Biochemist: The target is a dynein light chain from Digenea: MPDVKALILSAEMDFDMQDEALQVAAEAVDRCTAPEEIPGYIKREFDNKHDAPWHCVVGKNFYSYFTYETDKFIFFTLRGKDFLLYKTPK

The starting design is a 94-residue minibinder: GVVFNDDDDVYAYTTDSSGDYLAIILNNGDNIVIVKFSLDPDRPSVFVDTKKLTKKEVKKILKIARKALKEHGLSKKEIKKIIKALAKALKKAL

A model of the two together, with the target as the first chain:
């Protein structure tokens, strides 16, 4: 499958926000020089636009557990990477 | 949030906090298991998103869930209620 398309694997999130998550992730991949900068980029964009705090994990072959706020969770693939993005209450 | 990995290409920006739901992700590369459940013992709900779920993965999810619920300050009684709902949902997904 070409790396241009995104695939949402699991989401509890408004559709407009899901679309924004994909667009911000694509922007992060394009703009970040070092891969380790990608989750911070996404987190900061979402903190600024959608109330803090957001959390982001990027990669493959990982286990994770975390709590999240209602309707503020998405897990998707894009550009050969898996992305986890979620918010917790302040 | 807690991230476990043995791959140098996994990067995270996360901190400890609390929320409405607890999620557990088992990303083995070939298969991804995502389990999400309510932290409210009086209103349990469970969502399981996966193409394939094994008994080994069920055991791991239950172990992680018990640990996470204790870390979030739930009592033994509250944990038992939530784990019962989680185990029921996982059994259906096998």
């Amino acid at each position: 499958m070409p790396d241009v398309k995104a695939l949402i694997l699991s989401a509890e999130m408004d559709f407009d926000m899901q679309d924004e998550a994909l667009q911000v992730a694509a922007e992060a991949v394009d703009r970040c020089t070092a891969p380790e900068e990608i989750p911070g980029y996404i987190k900061r964009e979402f903190d600024n636009k959608h109330d803090a705090p957001w959390h982001c994990v990027v990669g493959k072959n990982f286990y994770s557990y975390f709590t999240y706020e209602t309707d503020k969770f998405i897990f998707f693939t894009l550009r050969g990477k898996d992305f986890l993005l979620y918010k917790t209450p302040k | 949030g807690v991230v476990f990995n043995d791959d140098d290409d996994v990067y995270a920006y996360t901190t400890d906090s609390s929320g409405d739901y607890l999620a557990i992700i088992l990303n083995n590369g070939d298969n991804i298991v995502i389990v999400k459940f309510s932290l409210d013992p009086d209103r349990p709900s469970v969502f399981v998103d996966t193409k394939k779920l094994t008994k080994k993965e069920v055991k791991k999810i239950l172990k992680i869930a018990r640990k996470a619920l204790k870390e979030h300050g739930l009592s033994k009684k509250e944990i038992k209620k939530i784990i019962k709902a989680l185990a029921k949902a996982l059994k259906k997904a096998l």

Where do they meet?

Structural biologist: Binder strands pair with the target's Cys56 to Val58 and Phe62 to Tyr68, while side chains reach target aromatics and the helix bearing Pro39. Every structure and effect here is computed, not measured. Edited residues are the binder's, and the residues they touch are the target's. Each trial is compared with the template, the best design so far.

Biochemist: Do aspartate in place of Thr15, alanine in place of Ser17 and isoleucine in place of Leu26 improve binding? The originals contact His55, Thr67 and Thr88, and Tyr63, respectively.

Structural biologist: No, the prediction is roughly neutral, so the template stays. The pose is too uncertain to explain why.

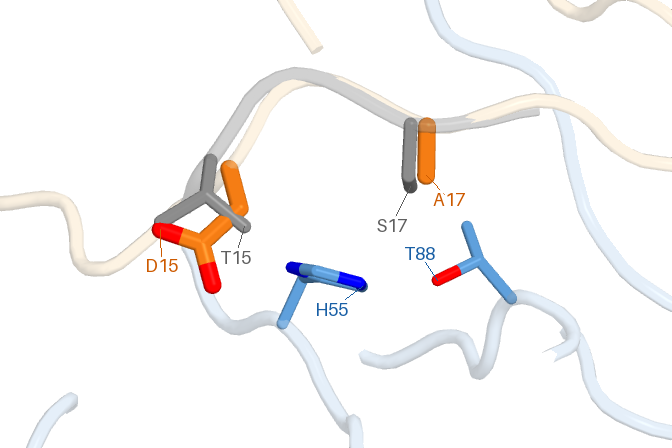
Alanine replacing Ser17 and aspartate replacing Thr15 near His55 and Thr88, with old side chains gray, new ones orange and target residues blue. Here and below, any dashes link polar atoms that lie close in one sampled model; the text counts only contacts that most of the models share.

Biochemist: Do isoleucine in place of Val2, proline in place of Val3 and isoleucine in place of Ala23 impair binding? Val2 pairs with Tyr65, Val3 touches Val57 and Phe62, and Ala23 lies against Phe66 and Tyr68.

Structural biologist: Yes, predicted binding is impaired, with no reliable pose. Proline may distort the strand, or isoleucine crowd those rings.

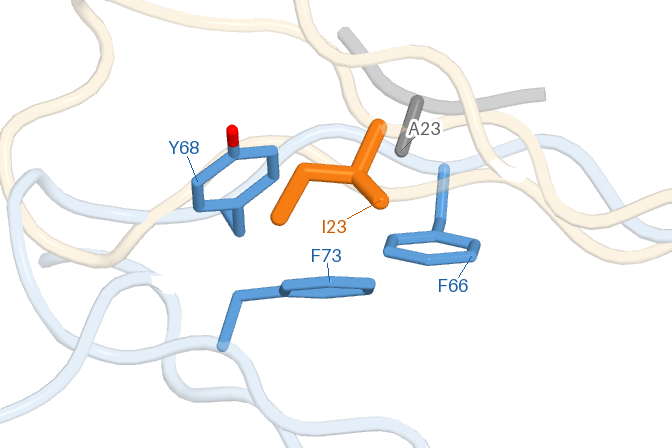
Isoleucine replacing Ala23 near Phe66, Tyr68 and Phe73, overlaid on the template's pose.

Biochemist: Keep or cut lysine in place of Val3 and alanine in place of Leu26, which rests on Tyr63?

Structural biologist: Cut; modelled binding worsens. The placement is uncertain, but both edits plausibly weaken hydrophobic packing.

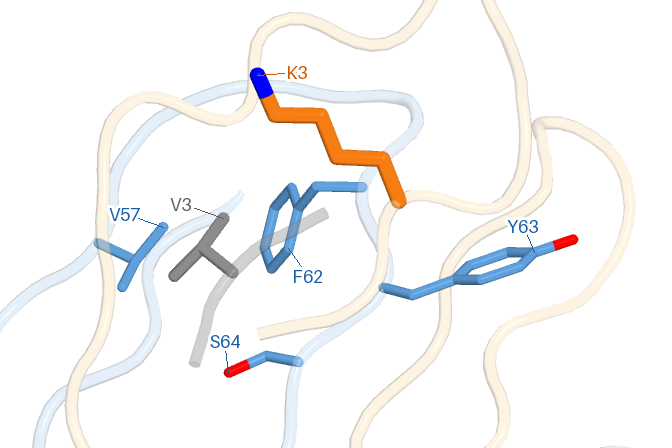
Lysine replacing Val3 near Val57 and Phe62, overlaid on the template's pose.

Biochemist: Do leucine in place of Thr15, serine in place of Ile25 and phenylalanine in place of Asn28 help? Ile25 nestles against Phe66, Phe75 and Leu84; Asn28 grazes Asn61 and Tyr63.

Structural biologist: No, predicted binding is worse, without a dependable pose. Small, polar serine would leave that oily patch underfilled.

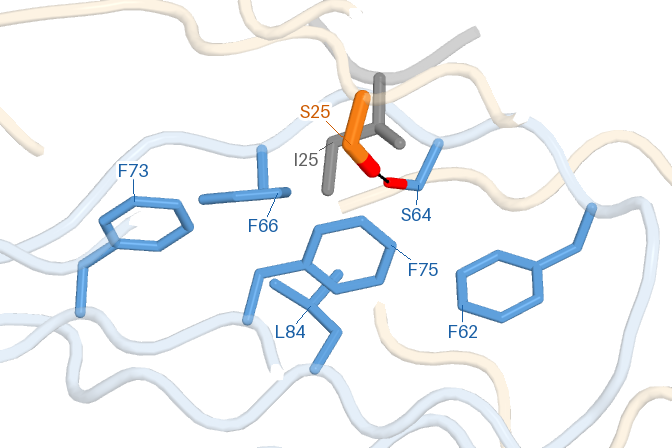
Serine replacing Ile25 near Phe66, Phe75 and Leu84.

Biochemist: Do arginine in place of Asp9, leucine in place of Ile25 and asparagine in place of Asp49 hurt? Asp9 skims Val58 and Gly59; Asp49 hydrogen-bonds to Ser10.

Structural biologist: Yes, computed binding is impaired and the pose unresolved. Isoleucine's strand-favoring shape may matter, though the two charge changes could be responsible.

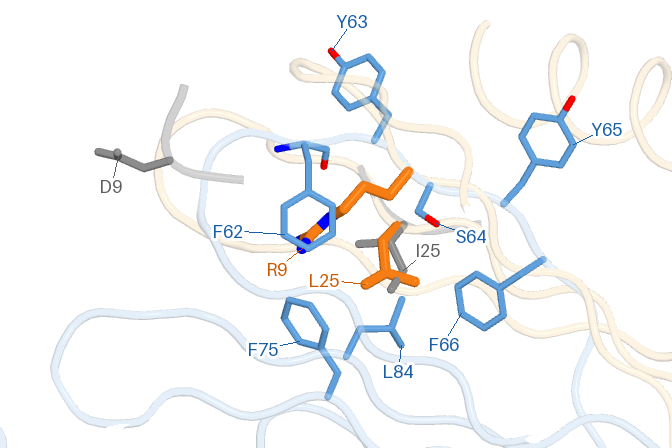
Leucine replacing Ile25 and arginine replacing Asp9, overlaid on the template's pose, with Phe66, Phe75 and Leu84.

Biochemist: Your call on alanine in place of Leu26 with serine in place of Lys36? The lysine bonds to Ser10, salt-bridges Glu12 and lies on Tyr68 and Phe73.

Structural biologist: Cut; expected binding worsens. No firm pose emerges, but serine lacks the reach and charge for that bridge.

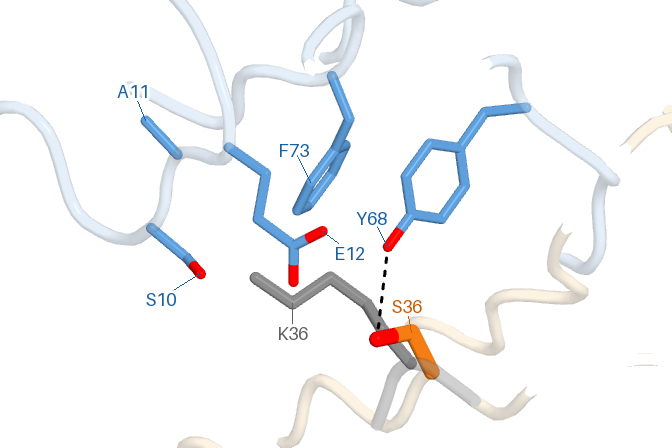
Serine replacing Lys36 near Ser10, Glu12, Tyr68 and Phe73.

Biochemist: Does lysine in place of Val10, which touches Gly59 and Phe62, improve binding alongside serine in place of Ile25?

Structural biologist: No, it is predicted to worsen, with placement unclear. Both edits put polar groups at hydrophobic contacts, a likely cost.

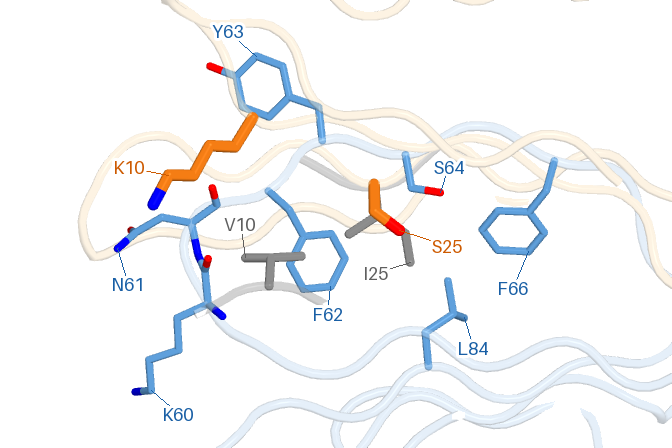
Serine replacing Ile25 and lysine replacing Val10, overlaid on the template's pose, with Phe62, Phe66 and Leu84.

Biochemist: Do serine in place of Asn5 and asparagine in place of Leu22 impair binding? The originals lean on Phe62 and Thr67, respectively.

Structural biologist: No; predicted binding is left intact, and the template stays. Ser5 hydrogen-bonds to Asn61's backbone and Asn22 to Tyr65, but binder Val2 and Phe4 stop packing on Tyr65. Gains and losses may cancel.

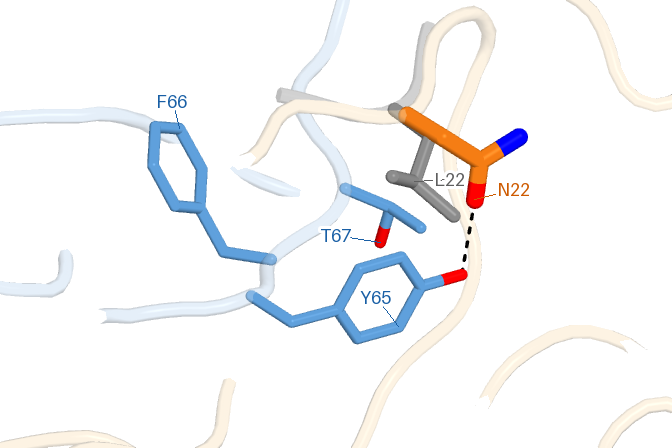
Asparagine replacing Leu22 near Tyr65 and Thr67.

Biochemist: Keep or cut serine in place of Gly1, methionine in place of Phe4 and isoleucine in place of Leu22? Gly1 hardly reaches the target; Phe4 sits against Tyr63 and Tyr65.

Structural biologist: Cut; modelled binding worsens. The pose is doubtful, but those tyrosines may prefer an aromatic neighbor.

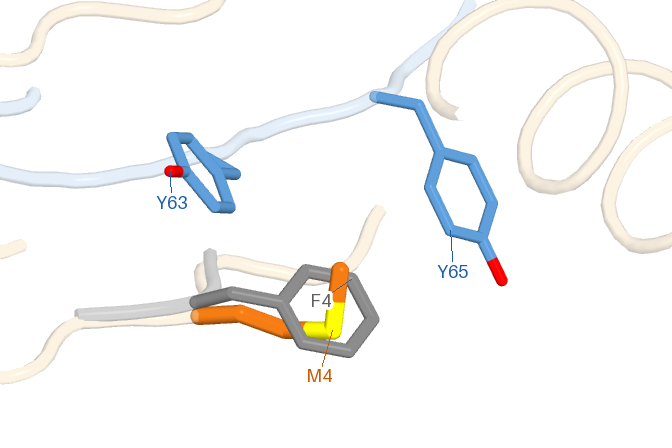
Methionine replacing Phe4 near Tyr63 and Tyr65.

Biochemist: Do proline in place of Val3, isoleucine in place of Tyr13 and serine in place of Leu22 help? Tyr13 pairs with Cys56 and covers Pro39, Gly40 and Lys43.

Structural biologist: No, predicted binding falls, with no trustworthy pose. Losing the broad ring over that helix may contribute, as may the proline.

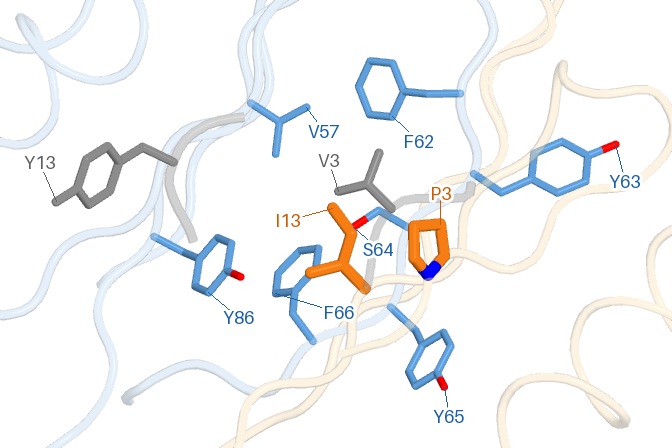
Isoleucine replacing Tyr13 and proline replacing Val3, overlaid on the template's pose, with Val57, Phe62 and Tyr65.

Biochemist: Do proline in place of Ser18 and glycine in place of Ala23 impair binding? Ser18 brushes Thr67, Thr88 and Pro89; Ala23 pairs with Phe66 and touches Tyr68.

Structural biologist: No, predicted binding improves greatly, and this becomes the template. Gly23 keeps the backbone pairing but sheds the side-chain packing, while Pro18 still makes only glancing contact. Glycine may relieve crowding and proline may stiffen the loop, but neither is tested alone.

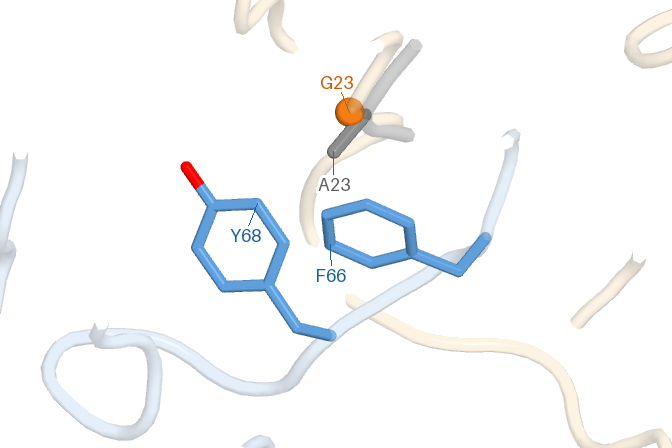
Glycine replacing Ala23 near Phe66 and Tyr68.

Biochemist: Your call on serine in place of Tyr13, threonine in place of Leu22 and tyrosine in place of Gly23, at the helix, Thr67 and Phe66, respectively?

Structural biologist: Cut; computed binding worsens sharply, and the pose is unreliable. Bulk at 23 and a missing ring at 13 are again suspects.

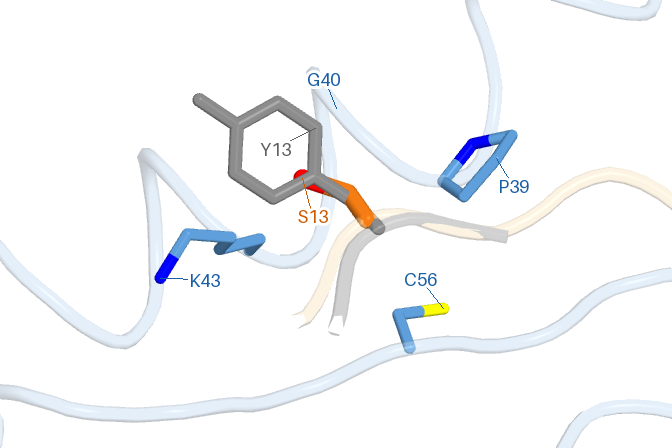
Serine replacing Tyr13 near Pro39, Gly40, Lys43 and Cys56.

Biochemist: Do aspartate in place of Asn5, phenylalanine in place of Pro18 and valine in place of Ile34 improve binding? Asn5 now touches Tyr63; Ile34 meets Ser10 and Phe75.

Structural biologist: No, the prediction is far worse, with no settled pose. The loop may loosen, or valine fall short of Phe75.

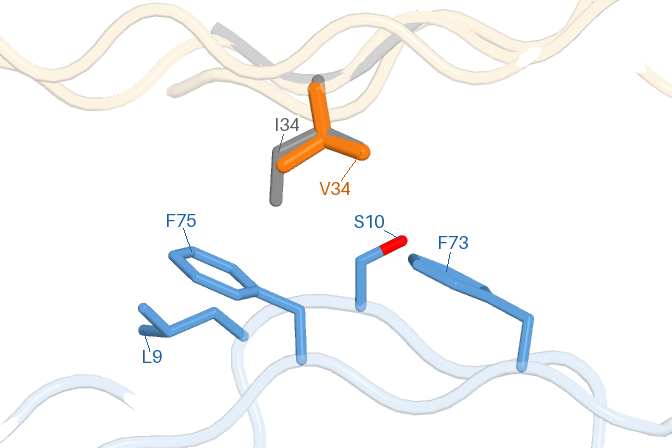
Valine replacing Ile34 near Ser10, Phe73 and Phe75.

Biochemist: Do alanines in place of Val2 and Val3, with threonine in place of Asp7, hurt? The valines cover Tyr65, Val57 and Phe62; Asp7 hydrogen-bonds to Asn61.

Structural biologist: Yes, modelled binding is badly impaired. The pose is uncertain, but alanine offers less packing and favors strands less than valine.

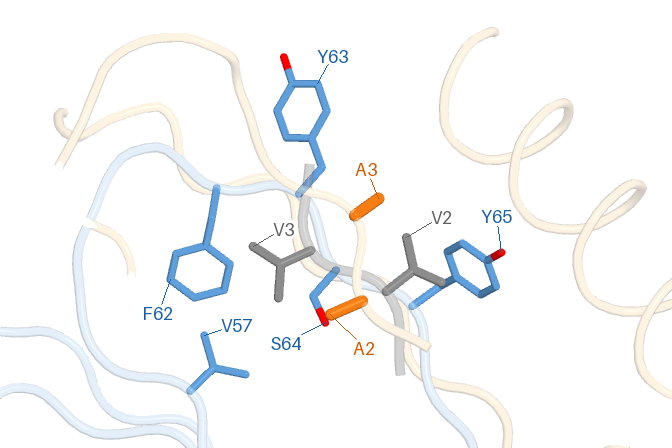
Alanines replacing Val2 and Val3 near Val57, Phe62 and Tyr65.

Biochemist: Keep or cut serine in place of Pro18, glutamate in place of Tyr21 and tyrosine in place of Ala68? Tyr21 rests on target Tyr68 and Thr70, and binder Ala68 on Tyr65.

Structural biologist: Cut; predicted binding drops steeply, without a credible pose. Lost aromatic packing, a looser loop or crowding at Tyr65 could each explain it.

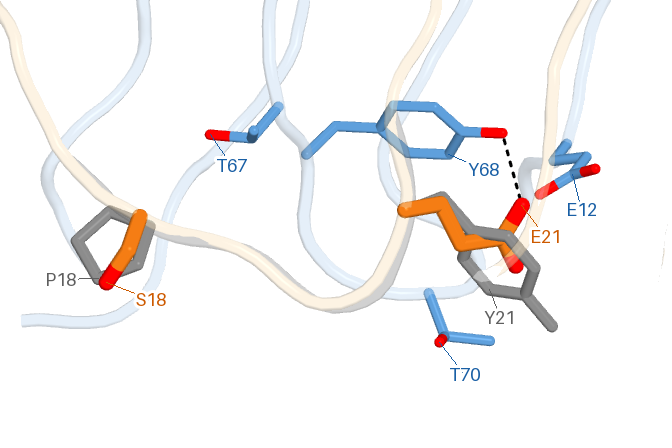
Glutamate replacing Tyr21 and serine replacing Pro18 near Glu12, Thr67, Tyr68 and Thr70.

Biochemist: Do arginine in place of Lys36, glutamate in place of Lys51 and glutamine in place of His72 improve binding? Lys36 bridges to Glu12, Lys51 has no lasting contact, and His72 touches Thr67.

Structural biologist: Yes, predicted binding improves, making this the template. Arg36 keeps the bridge and the Ser10 bond and adds a hydrogen bond to Tyr68, plausibly because its guanidinium offers more donors. Gln72 still touches Thr67 and Glu51 stays clear, though either could contribute.

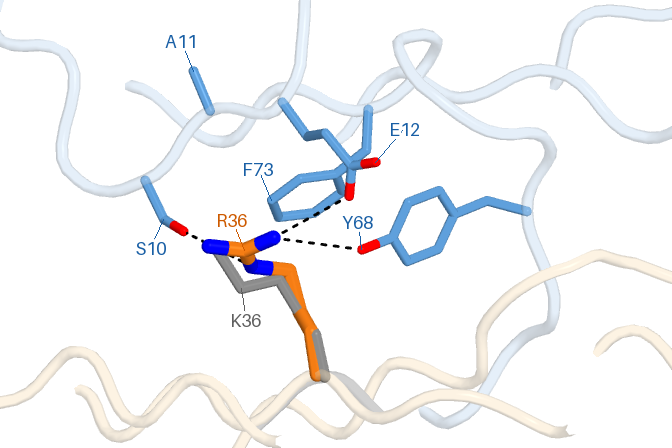
Arginine replacing Lys36 near Ser10, Glu12, Tyr68 and Phe73.

Biochemist: Do aspartate in place of Thr15, glycine in place of Ser17 and aspartate in place of Asn28 impair binding? Thr15 now only skims His55, Ser17 contacts Thr67 and Thr88, and Asn28 grazes Asn61.

Structural biologist: No, computed binding improves greatly, and all three carry forward. Asp15's backbone bonds to His55, Gly17 keeps its backbone bond to Thr67 but leaves Thr88, and Asp28 remains peripheral. Glycine may ease the turn beside Pro18. Asp15 also appeared in a neutral trial, so context probably matters.

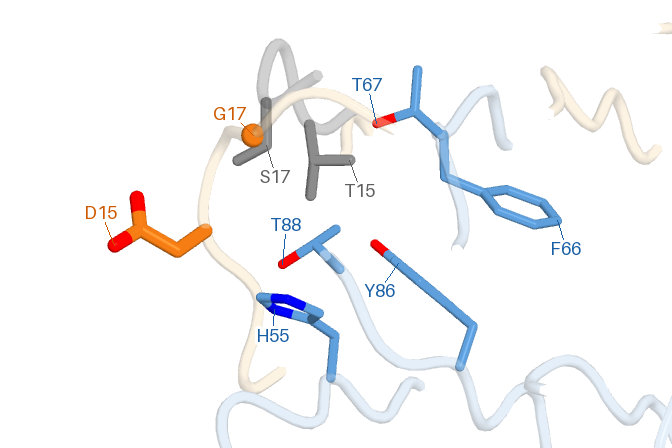
Glycine replacing Ser17 and aspartate replacing Thr15 near His55, Thr67 and Thr88.

Biochemist: Which design is best overall?

Structural biologist: That one, predicted to bind far better than the start, with a confidently modelled interface: GVVFNDDDDVYAYTDDGPGDYLGIILNDGDNIVIVRFSLDPDRPSVFVDTEKLTKKEVKKILKIARKALKEQGLSKKEIKKIIKALAKALKKAL

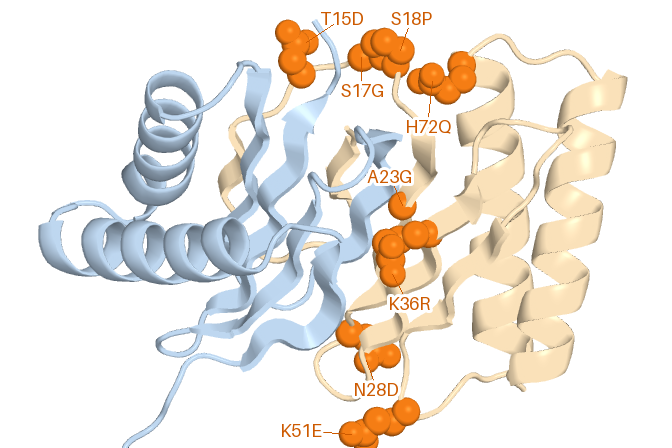
The final complex, target pale blue and binder pale orange, with side chains that differ from the start as orange spheres.

Biochemist: What does this target want from a binder?

Structural biologist: The predictions favor backbone pairing along both target strands, supported by hydrophobic binder side chains: valines at 2, 3 and 10, isoleucines at 25 and 34 against target Phe75, and something leucine-sized at 26. They favor aromatics at 4, 11, 13 and 21, and arginine at 36 facing target Glu12. Glycine suits 23, and Asp15, Gly17 and Pro18 suit the loop, although edits always came in groups, so individual credit is inferred. They disfavor bulk at 23, proline at 3, small or polar residues at the core hydrophobic contacts, and losing the positive charge at 36.